# An antibody interface on a WhiB family regulator from Kocuria

The surface that the antibody Fv covers on this target, a WhiB family transcriptional regulator from Kocuria, is mostly helical, with a few loop residues between the helices. It mixes nonpolar patches with polar and charged side chains. All structures and outcomes described here are computed, and none has been measured in an assay.

Target sequence: MSGGHDRLLRKLEEIQRQAPQAIPCRSSNSTAWITGTPQDTWYAQARCQSCPARIACATYAVDAREPAGVWGGLTPKERASLTTQRRRAELTKKEAAA

Starting design: VH: DVQLQESGPGLVKPSQSLSLTCSVTGYSITDGARLNWIRQFPGNKLEWMGYIHTSGYIEYNPSLKNRVSITRDTSKNQFFLKLNSVTAEDTARYYCTRNEGNYYYWGQGTLVTVSA VL: DIVMTQSQKFMSTSVGDRVSITCKASQNVLLFLAWYQQKPGQSPKLLIYSASKRQTGVPDRFTGSGSGTDFTLTINNMKSEDLADYFCQQQYGYPYTFGAGTKLELK

In silico complex, binder last:
Amino acid sequence: MSGGHDRLLRKLEEIQRQAPQAIPCRSSNSTAWITGTPQDTWYAQARCQSCPARIACATYAVDAREPAGVWGGLTPKERASLTTQRRRAELTKKEAAA
Amino acid sequence: DVQLQESGPGLVKPSQSLSLTCSVTGYSITDGARLNWIRQFPGNKLEWMGYIHTSGYIEYNPSLKNRVSITRDTSKNQFFLKLNSVTAEDTARYYCTRNEGNYYYWGQGTLVTVSA
Amino acid sequence: DIVMTQSQKFMSTSVGDRVSITCKASQNVLLFLAWYQQKPGQSPKLLIYSASKRQTGVPDRFTGSGSGTDFTLTINNMKSEDLADYFCQQQYGYPYTFGAGTKLELK
């Protein structure tokens, strides 16, 4: 399990200690984060905009290459695009150094 | 319609505290949002100062953490900024803002001048 | 702090032009980049959030693009009402820092 997962769990615990109801994906409409429909995706992304854990969730999901769900307001397609761009940037840097 | 209005003294002396109120109408500050303070200096530079989430969770700009506090009074639908030990460098237009889903709302801003 | 650089402090343009305003982050900010418009005497107004998503009521001639460290706000078919200051803001790392702004002027 990556260090990003541990950081996410610690951030969630910190937020829940201060504000148990601050995390919208733990609400009664939590399935909207995972169904993948356009309407549910739009709803989940909008609700994540104000979430105190947004950064931790997004960073974890990009790093872990989570294949499904909205994490930190990012869709699977958005996360995949960020991962591909990072990999290309690292390869370019290695080629320049060689 | 959501409206935000800043209020407080326009002139503060050095070393004292700056205290501002943001009054929110048309929406409850307890509904899933981030309530921010942002200031704009002479020369138009913008600085995020911190937020209080409507659940009570708080984050501050690390450069201000020793001087800034953000609090709220949910019964009055208001949130507050206190900035301690002010200097002339704290002269700015202070905005309160609200982020809710895909909607960002800004107050009109209030000018605070720090001068002896 | 994540430094946001808008290398163009001023841009001269004409009505009908396509204008591109750039913003570079000193660190990867994923897609967490907002663009604001500010006219004299007014509060900033959000145009784009999450790098490319238009706020409700923003004309579709405004488009945002980019990810990671390099971002662009493009105005297609420039109108006189678009003359303003434009700021980027990263919303990835605390503090949520802004660029210094780009002022659009008529040529």

Residues are numbered sequentially along each chain, not by an antibody numbering scheme. Each step applies script-chosen edits to the template, the best design so far, and is judged against it.

## The central surface and its flanks

The first step, heavy-chain R34H + light-chain L30W, is predicted to be deleterious. In CDR-H1, histidine keeps the packing on target S50, hydrogen-bonds to its backbone and removes a positive charge near target R54. In CDR-L1, tryptophan extends the contact with target A58 and L82 to T59 and V62, but light-chain Y92 loses its hydrogen bond to T59. The larger ring may disturb its neighbour.

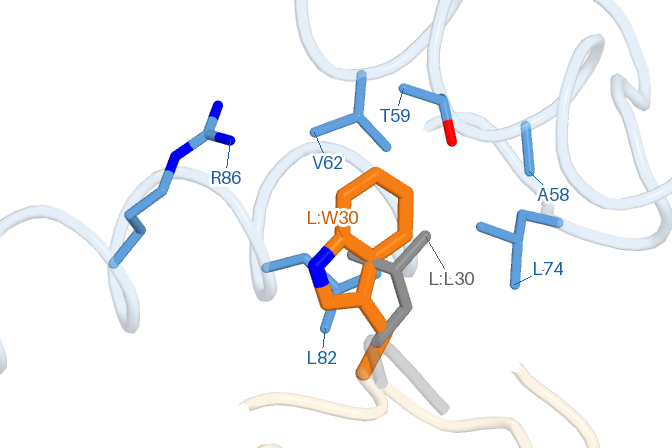
Light-chain L30W near target A58, T59, V62 and L82, with the old side chain gray, the new one orange and target residues blue. These views use one predicted model apiece and draw its polar contacts as dashes; only those that persist from model to model count as bonds in the text.

Heavy-chain S55A+N102F comes out ahead in the prediction and becomes the template. In CDR-H3, asparagine touched only target A46, whereas phenylalanine lies across W42, Q45, A46 and Q49. In CDR-H2, alanine adds target Q21 to the existing contact with A22, and nearby heavy-chain H53 gains packing on target S50. Burying more nonpolar surface plausibly helps, although neither edit is tested alone.

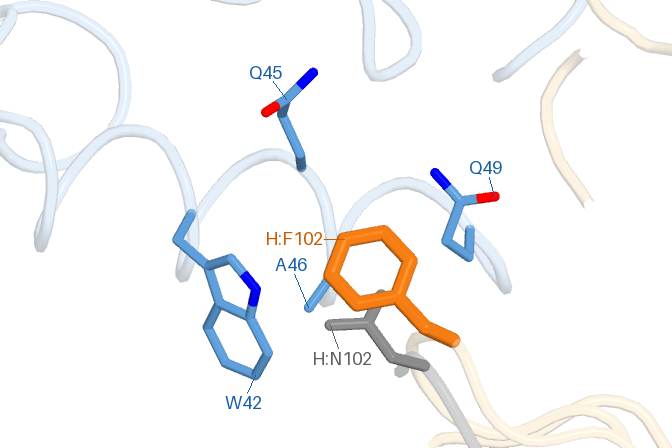
Heavy-chain N102F beside target W42, Q45, A46 and Q49.

## CDR-H2 and CDR-L3

With heavy-chain Y57A + light-chain G93L, the modelled interface deteriorates sharply. The CDR-H2 tyrosine hydrogen-bonds to target K11 and E14 and packs against E14, I15, Q18 and P52; alanine reaches only P52. The CDR-L3 leucine makes no lasting contact where glycine grazed target I55, and light-chain L30 loses target A58.

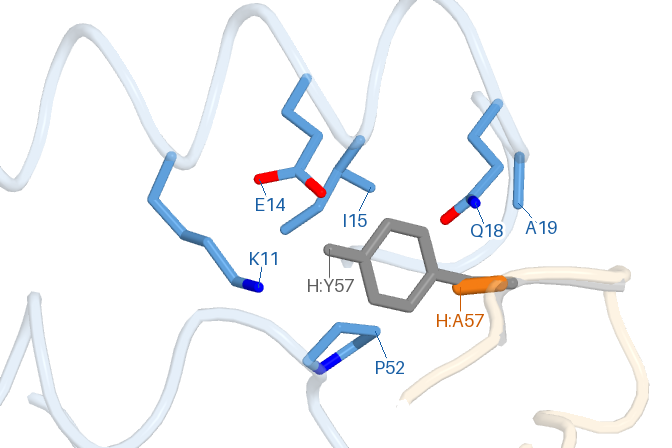
Heavy-chain Y57A among target K11, E14, I15, Q18 and P52.

Heavy-chain Y57N + light-chain Y94I is expected to hurt. Asparagine is polar but apparently too short to replace the tyrosine's hydrogen bonds, and again only target P52 stays in contact. Isoleucine in CDR-L3 also gives up the packing that Y94 made on target I55.

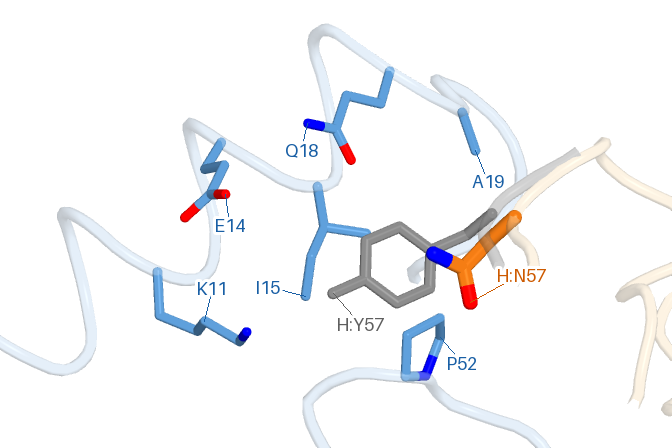
Heavy-chain Y57N facing target K11, E14, I15, Q18 and P52.

Heavy-chain H53N+G56I comes out behind in the prediction. The histidine ring rests on target A22, S50 and P52 and hydrogen-bonds to the S50 backbone, while asparagine merely brushes them. Isoleucine finds no stable partner where glycine skimmed target A19, and heavy-chain R34 loses its own bond to the S50 backbone.

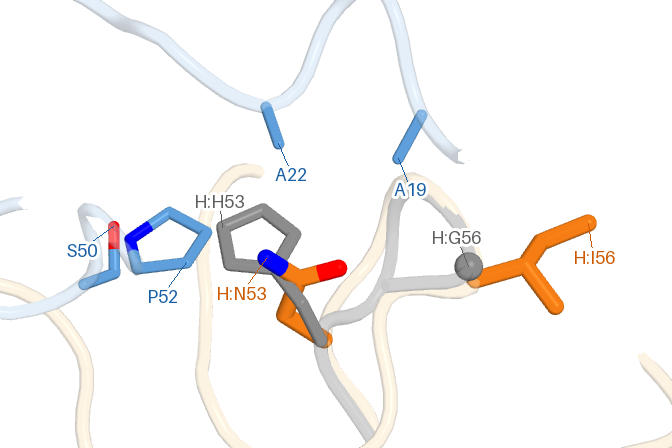
Heavy-chain H53N+G56I near target A19, A22, S50 and P52.

Heavy-chain A55I + light-chain Y94W is predicted to be deleterious. Isoleucine reaches the same target Q21 and A22 as alanine, and tryptophan fails to hold target I55. Heavy-chain H53 and R34 lose their hydrogen bonds to the target backbone at S50, and R34 also at C51, though it gains one at Q49. The added bulk may shift the loops without supplying useful packing.

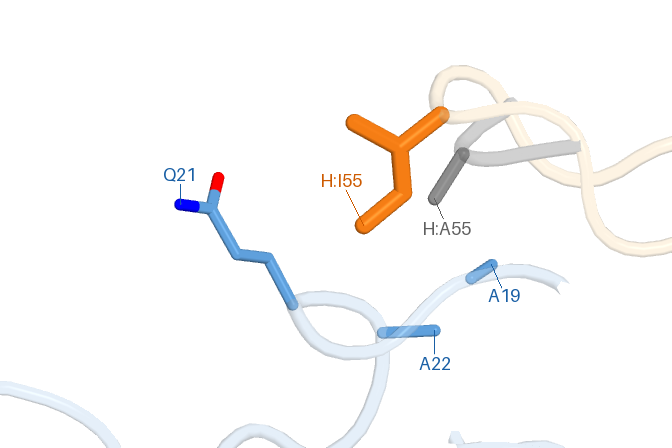
Heavy-chain A55I beside target A19, Q21 and A22.

## The target surface around A46 and S50

Heavy-chain R34Y+G101L falls far behind in the prediction. Tyrosine keeps the packing on target S50 and the bond to the C51 backbone, but loses the bond to S50. In CDR-H3, leucine packs on target A46 and R47, where glycine only skimmed A46 and Q49. Light-chain K53 gains a hydrogen bond to target Q45, while heavy-chain A55 loses Q21. These mixed changes do not explain so large a decline.

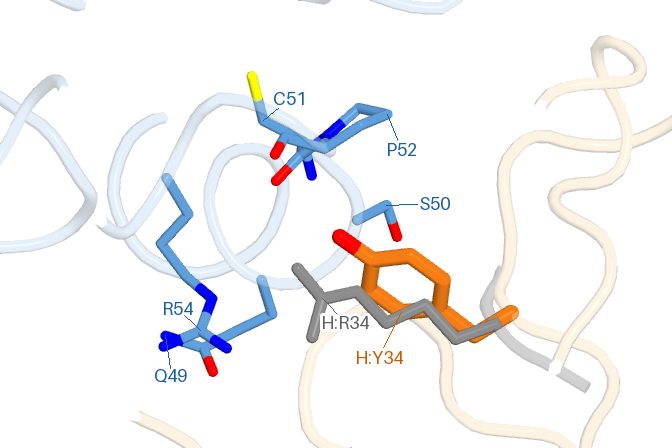
Heavy-chain R34Y near target Q49, S50, C51, P52 and R54.

Heavy-chain Y51W+G101N is predicted to be neutral, so the template stands. Tryptophan firms up a marginal CDR-H2 contact with target P52, and asparagine packs on A46. Meanwhile, heavy-chain R34 trades its bond to the target backbone at S50 for one at Q49.

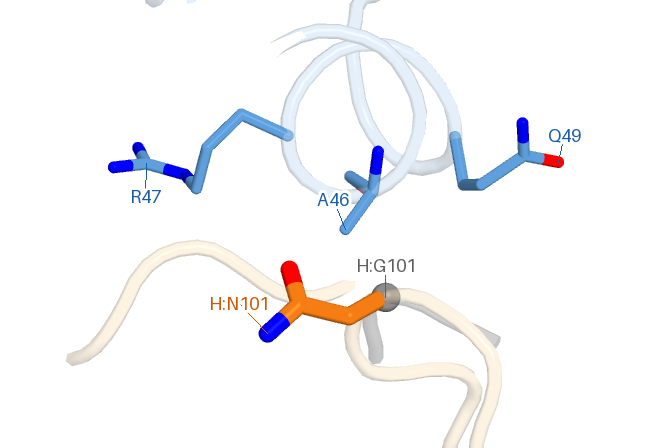
Heavy-chain G101N beside target A46, R47 and Q49.

The modelled interface deteriorates with heavy-chain F102V + light-chain L30Y. Valine retains only target A46 from the patch that phenylalanine covered. Tyrosine leaves target A58 and L82 for T59, and light-chain Y92 loses its hydrogen bond to T59, as it did alongside L30W. New packing by Y92 on T59, and by light-chain F32 on target I55, apparently does not compensate.

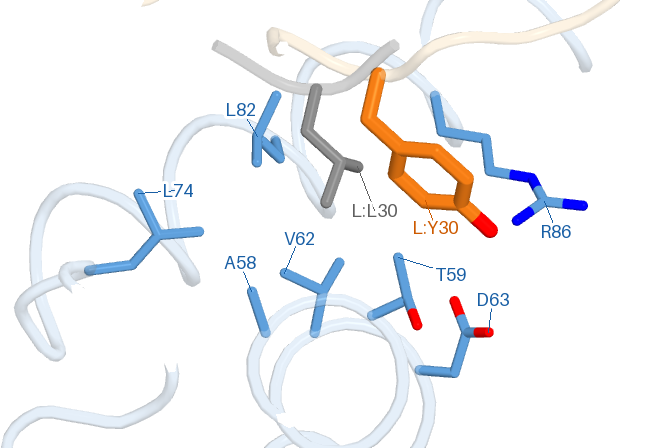
Light-chain L30Y near target A58, T59, V62 and L82.

## The interface rim and the aromatic contacts

Heavy-chain I29K + light-chain Y92H is predicted to be beneficial, and both edits are carried forward. Heavy-chain position 29, in CDR-H1, has no sustained target contact before or after. In CDR-L3, histidine packs on target I55 and hydrogen-bonds to T59 just as tyrosine did. The contacts leave the gain unexplained.

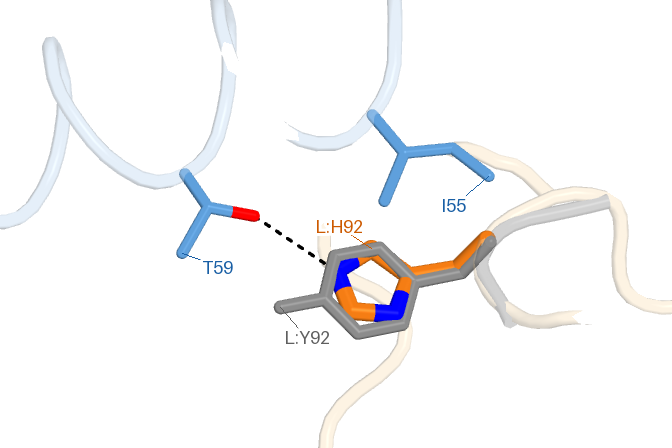
Light-chain Y92H beside target I55 and T59.

Heavy-chain Y51S+G101R leaves the prediction essentially unchanged and is not kept. Serine gives up a faint contact with target P52. Arginine packs on target Y43 and A46, and heavy-chain D31 gains packing and a backbone hydrogen bond with target R47. Extra contacts along this edge evidently need not improve a design.

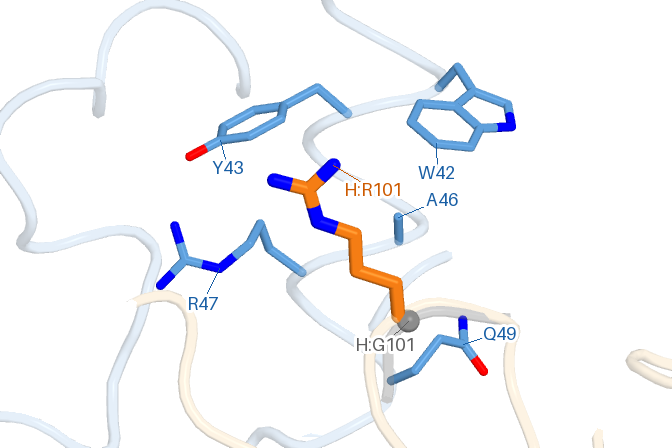
Heavy-chain G101R near target W42, Y43, A46, R47 and Q49.

Heavy-chain Y57A+G101A is expected to hurt. A101 packs on target A46 and R47, but A57 once more retains only P52. Every pair that removes this tyrosine has fallen behind, whatever the accompanying edit, which suggests that its ring and hydroxyl anchor the target's first helix.

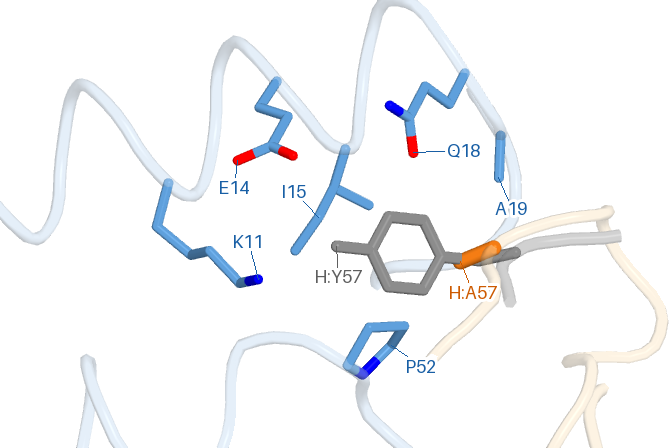
Heavy-chain Y57A opposite target K11, E14, I15, Q18 and P52.

Light-chain F32L+Y96H is neutral in the prediction, and the template is retained. In CDR-L1, F32 packs on target R54, A58 and L74, whereas leucine only grazes R54. In CDR-L3, histidine loses the tyrosine's hydrogen bond to R54 and most of its contact with I55. The contacts do not show why these losses are tolerated.

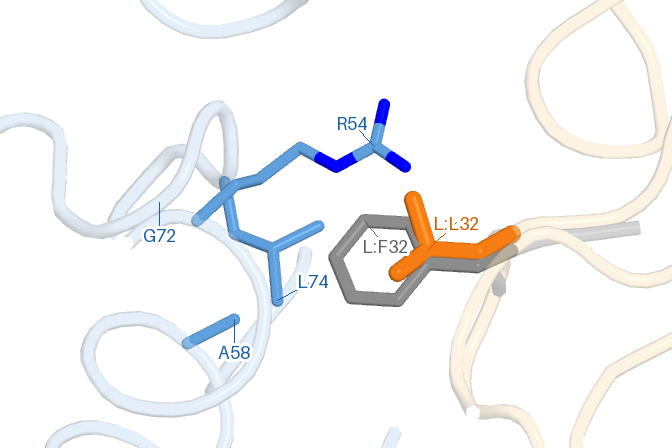
Light-chain F32L near target R54, A58, G72 and L74.

## CDR-H1 and the surrounding loops

With heavy-chain G32E+R34L, the modelled interface improves, and the pair enters the template. Glycine by now only brushes target S50, while glutamate packs against target R47 and forms a salt bridge with it. Leucine keeps the packing on S50, gives up arginine's bonds to the target backbone and removes the like charge near target R54. Better charge complementarity is a plausible cause. However, R34H and R34Y also removed that charge in pairs that fell behind, so its removal alone does not ensure a gain.

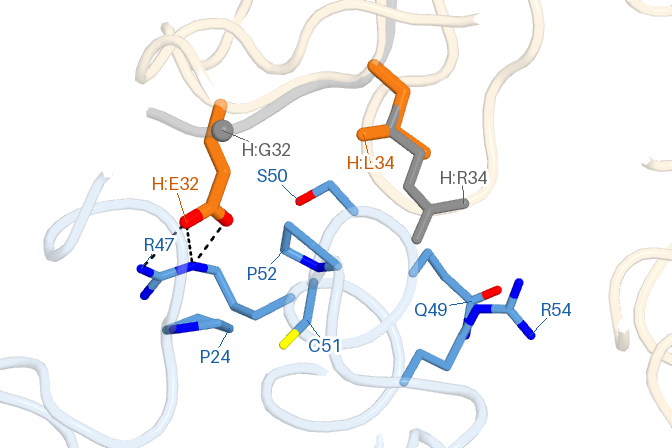
Heavy-chain G32E+R34L near target R47, S50, C51 and R54.

Light-chain L30I+H92M comes out level in the prediction and is not adopted. Isoleucine keeps target L82 but loses A58, and light-chain L31 loses target L74. Methionine packs on target I55, which histidine, in this template, touches only lightly along with T59. The gain and losses may offset each other.

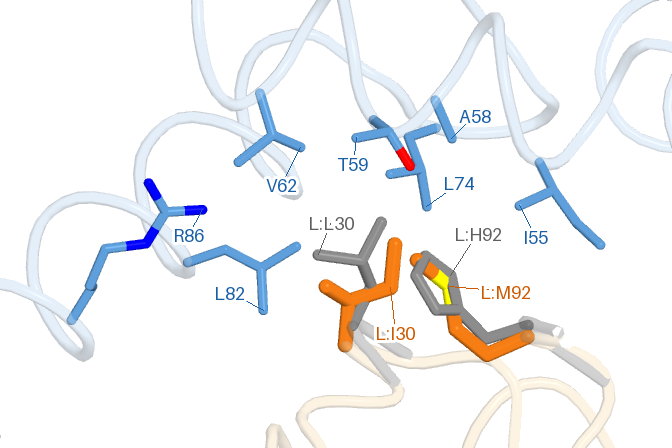
Light-chain L30I+H92M near target I55, A58, T59, L74 and L82.

Heavy-chain A55G+G101S is predicted to be neutral, leaving the template in place. Glycine exchanges packing on target Q21 and A22 for glancing contact with Q18 and A19, and serine stays as marginal to A46 and Q49 as its predecessor. Heavy-chain H53 loses packing on target S50, and light-chain framework S67 loses a hydrogen bond to target Q85, without evident cost.

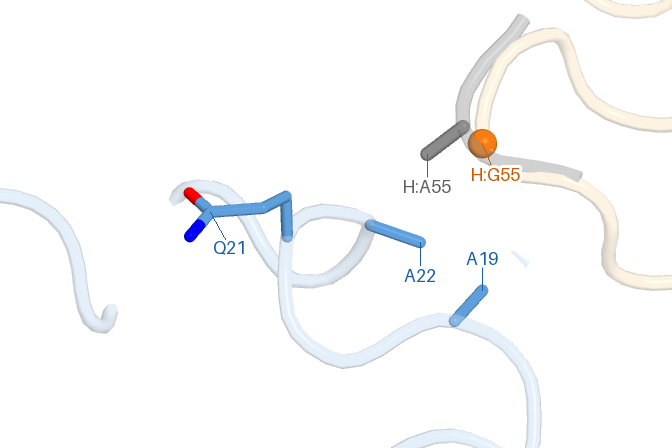
Heavy-chain A55G beside target A19, Q21 and A22.

## The complex as a whole

The best design carries heavy-chain I29K+G32E+R34L+S55A+N102F and light-chain Y92H. It comes out far ahead of the starting design in the prediction, and its interface is modelled with confidence.

Final design: VH: DVQLQESGPGLVKPSQSLSLTCSVTGYSKTDEALLNWIRQFPGNKLEWMGYIHTAGYIEYNPSLKNRVSITRDTSKNQFFLKLNSVTAEDTARYYCTRNEGFYYYWGQGTLVTVSA VL: DIVMTQSQKFMSTSVGDRVSITCKASQNVLLFLAWYQQKPGQSPKLLIYSASKRQTGVPDRFTGSGSGTDFTLTINNMKSEDLADYFCQQQHGYPYTFGAGTKLELK

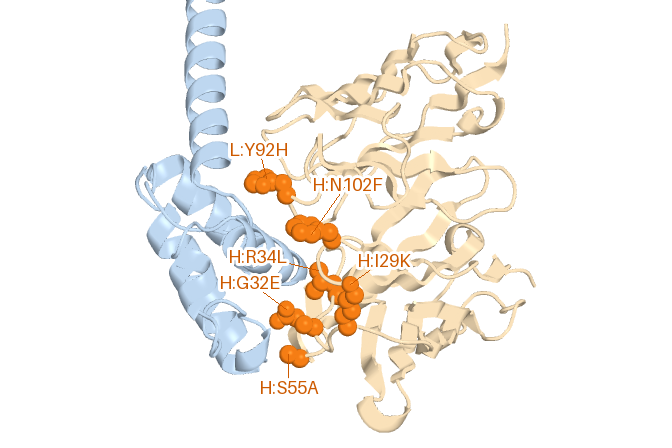
The final complex, with the target pale blue, the binder pale orange and side chains that differ from the start as orange spheres.

Because edits came in pairs, preferences at single positions remain inferences. On the heavy chain, the predictions favor tyrosine at 57 against target K11, E14, I15 and Q18, histidine at 53 against S50 and P52, and a broad aromatic side chain at 102 across W42, Q45, A46 and Q49. They also favor an acidic residue at 32 facing target R47, together with leucine at 34, and a small residue at 55.

On the light chain, they favor an aliphatic side chain at 30 against target L82 and tyrosine at 94 against I55, with histidine or methionine at 92. Salt bridges from heavy-chain E59 to target K11 and from light-chain K53 to target E78 persist, but are untested.

The predictions argue against shortening heavy-chain Y57, H53 or F102, replacing light-chain Y94, or placing large rings at light-chain 30 or heavy-chain 34. No pair that enlarges heavy-chain G56, heavy-chain G101 or light-chain G93 comes out ahead, even when it adds contacts.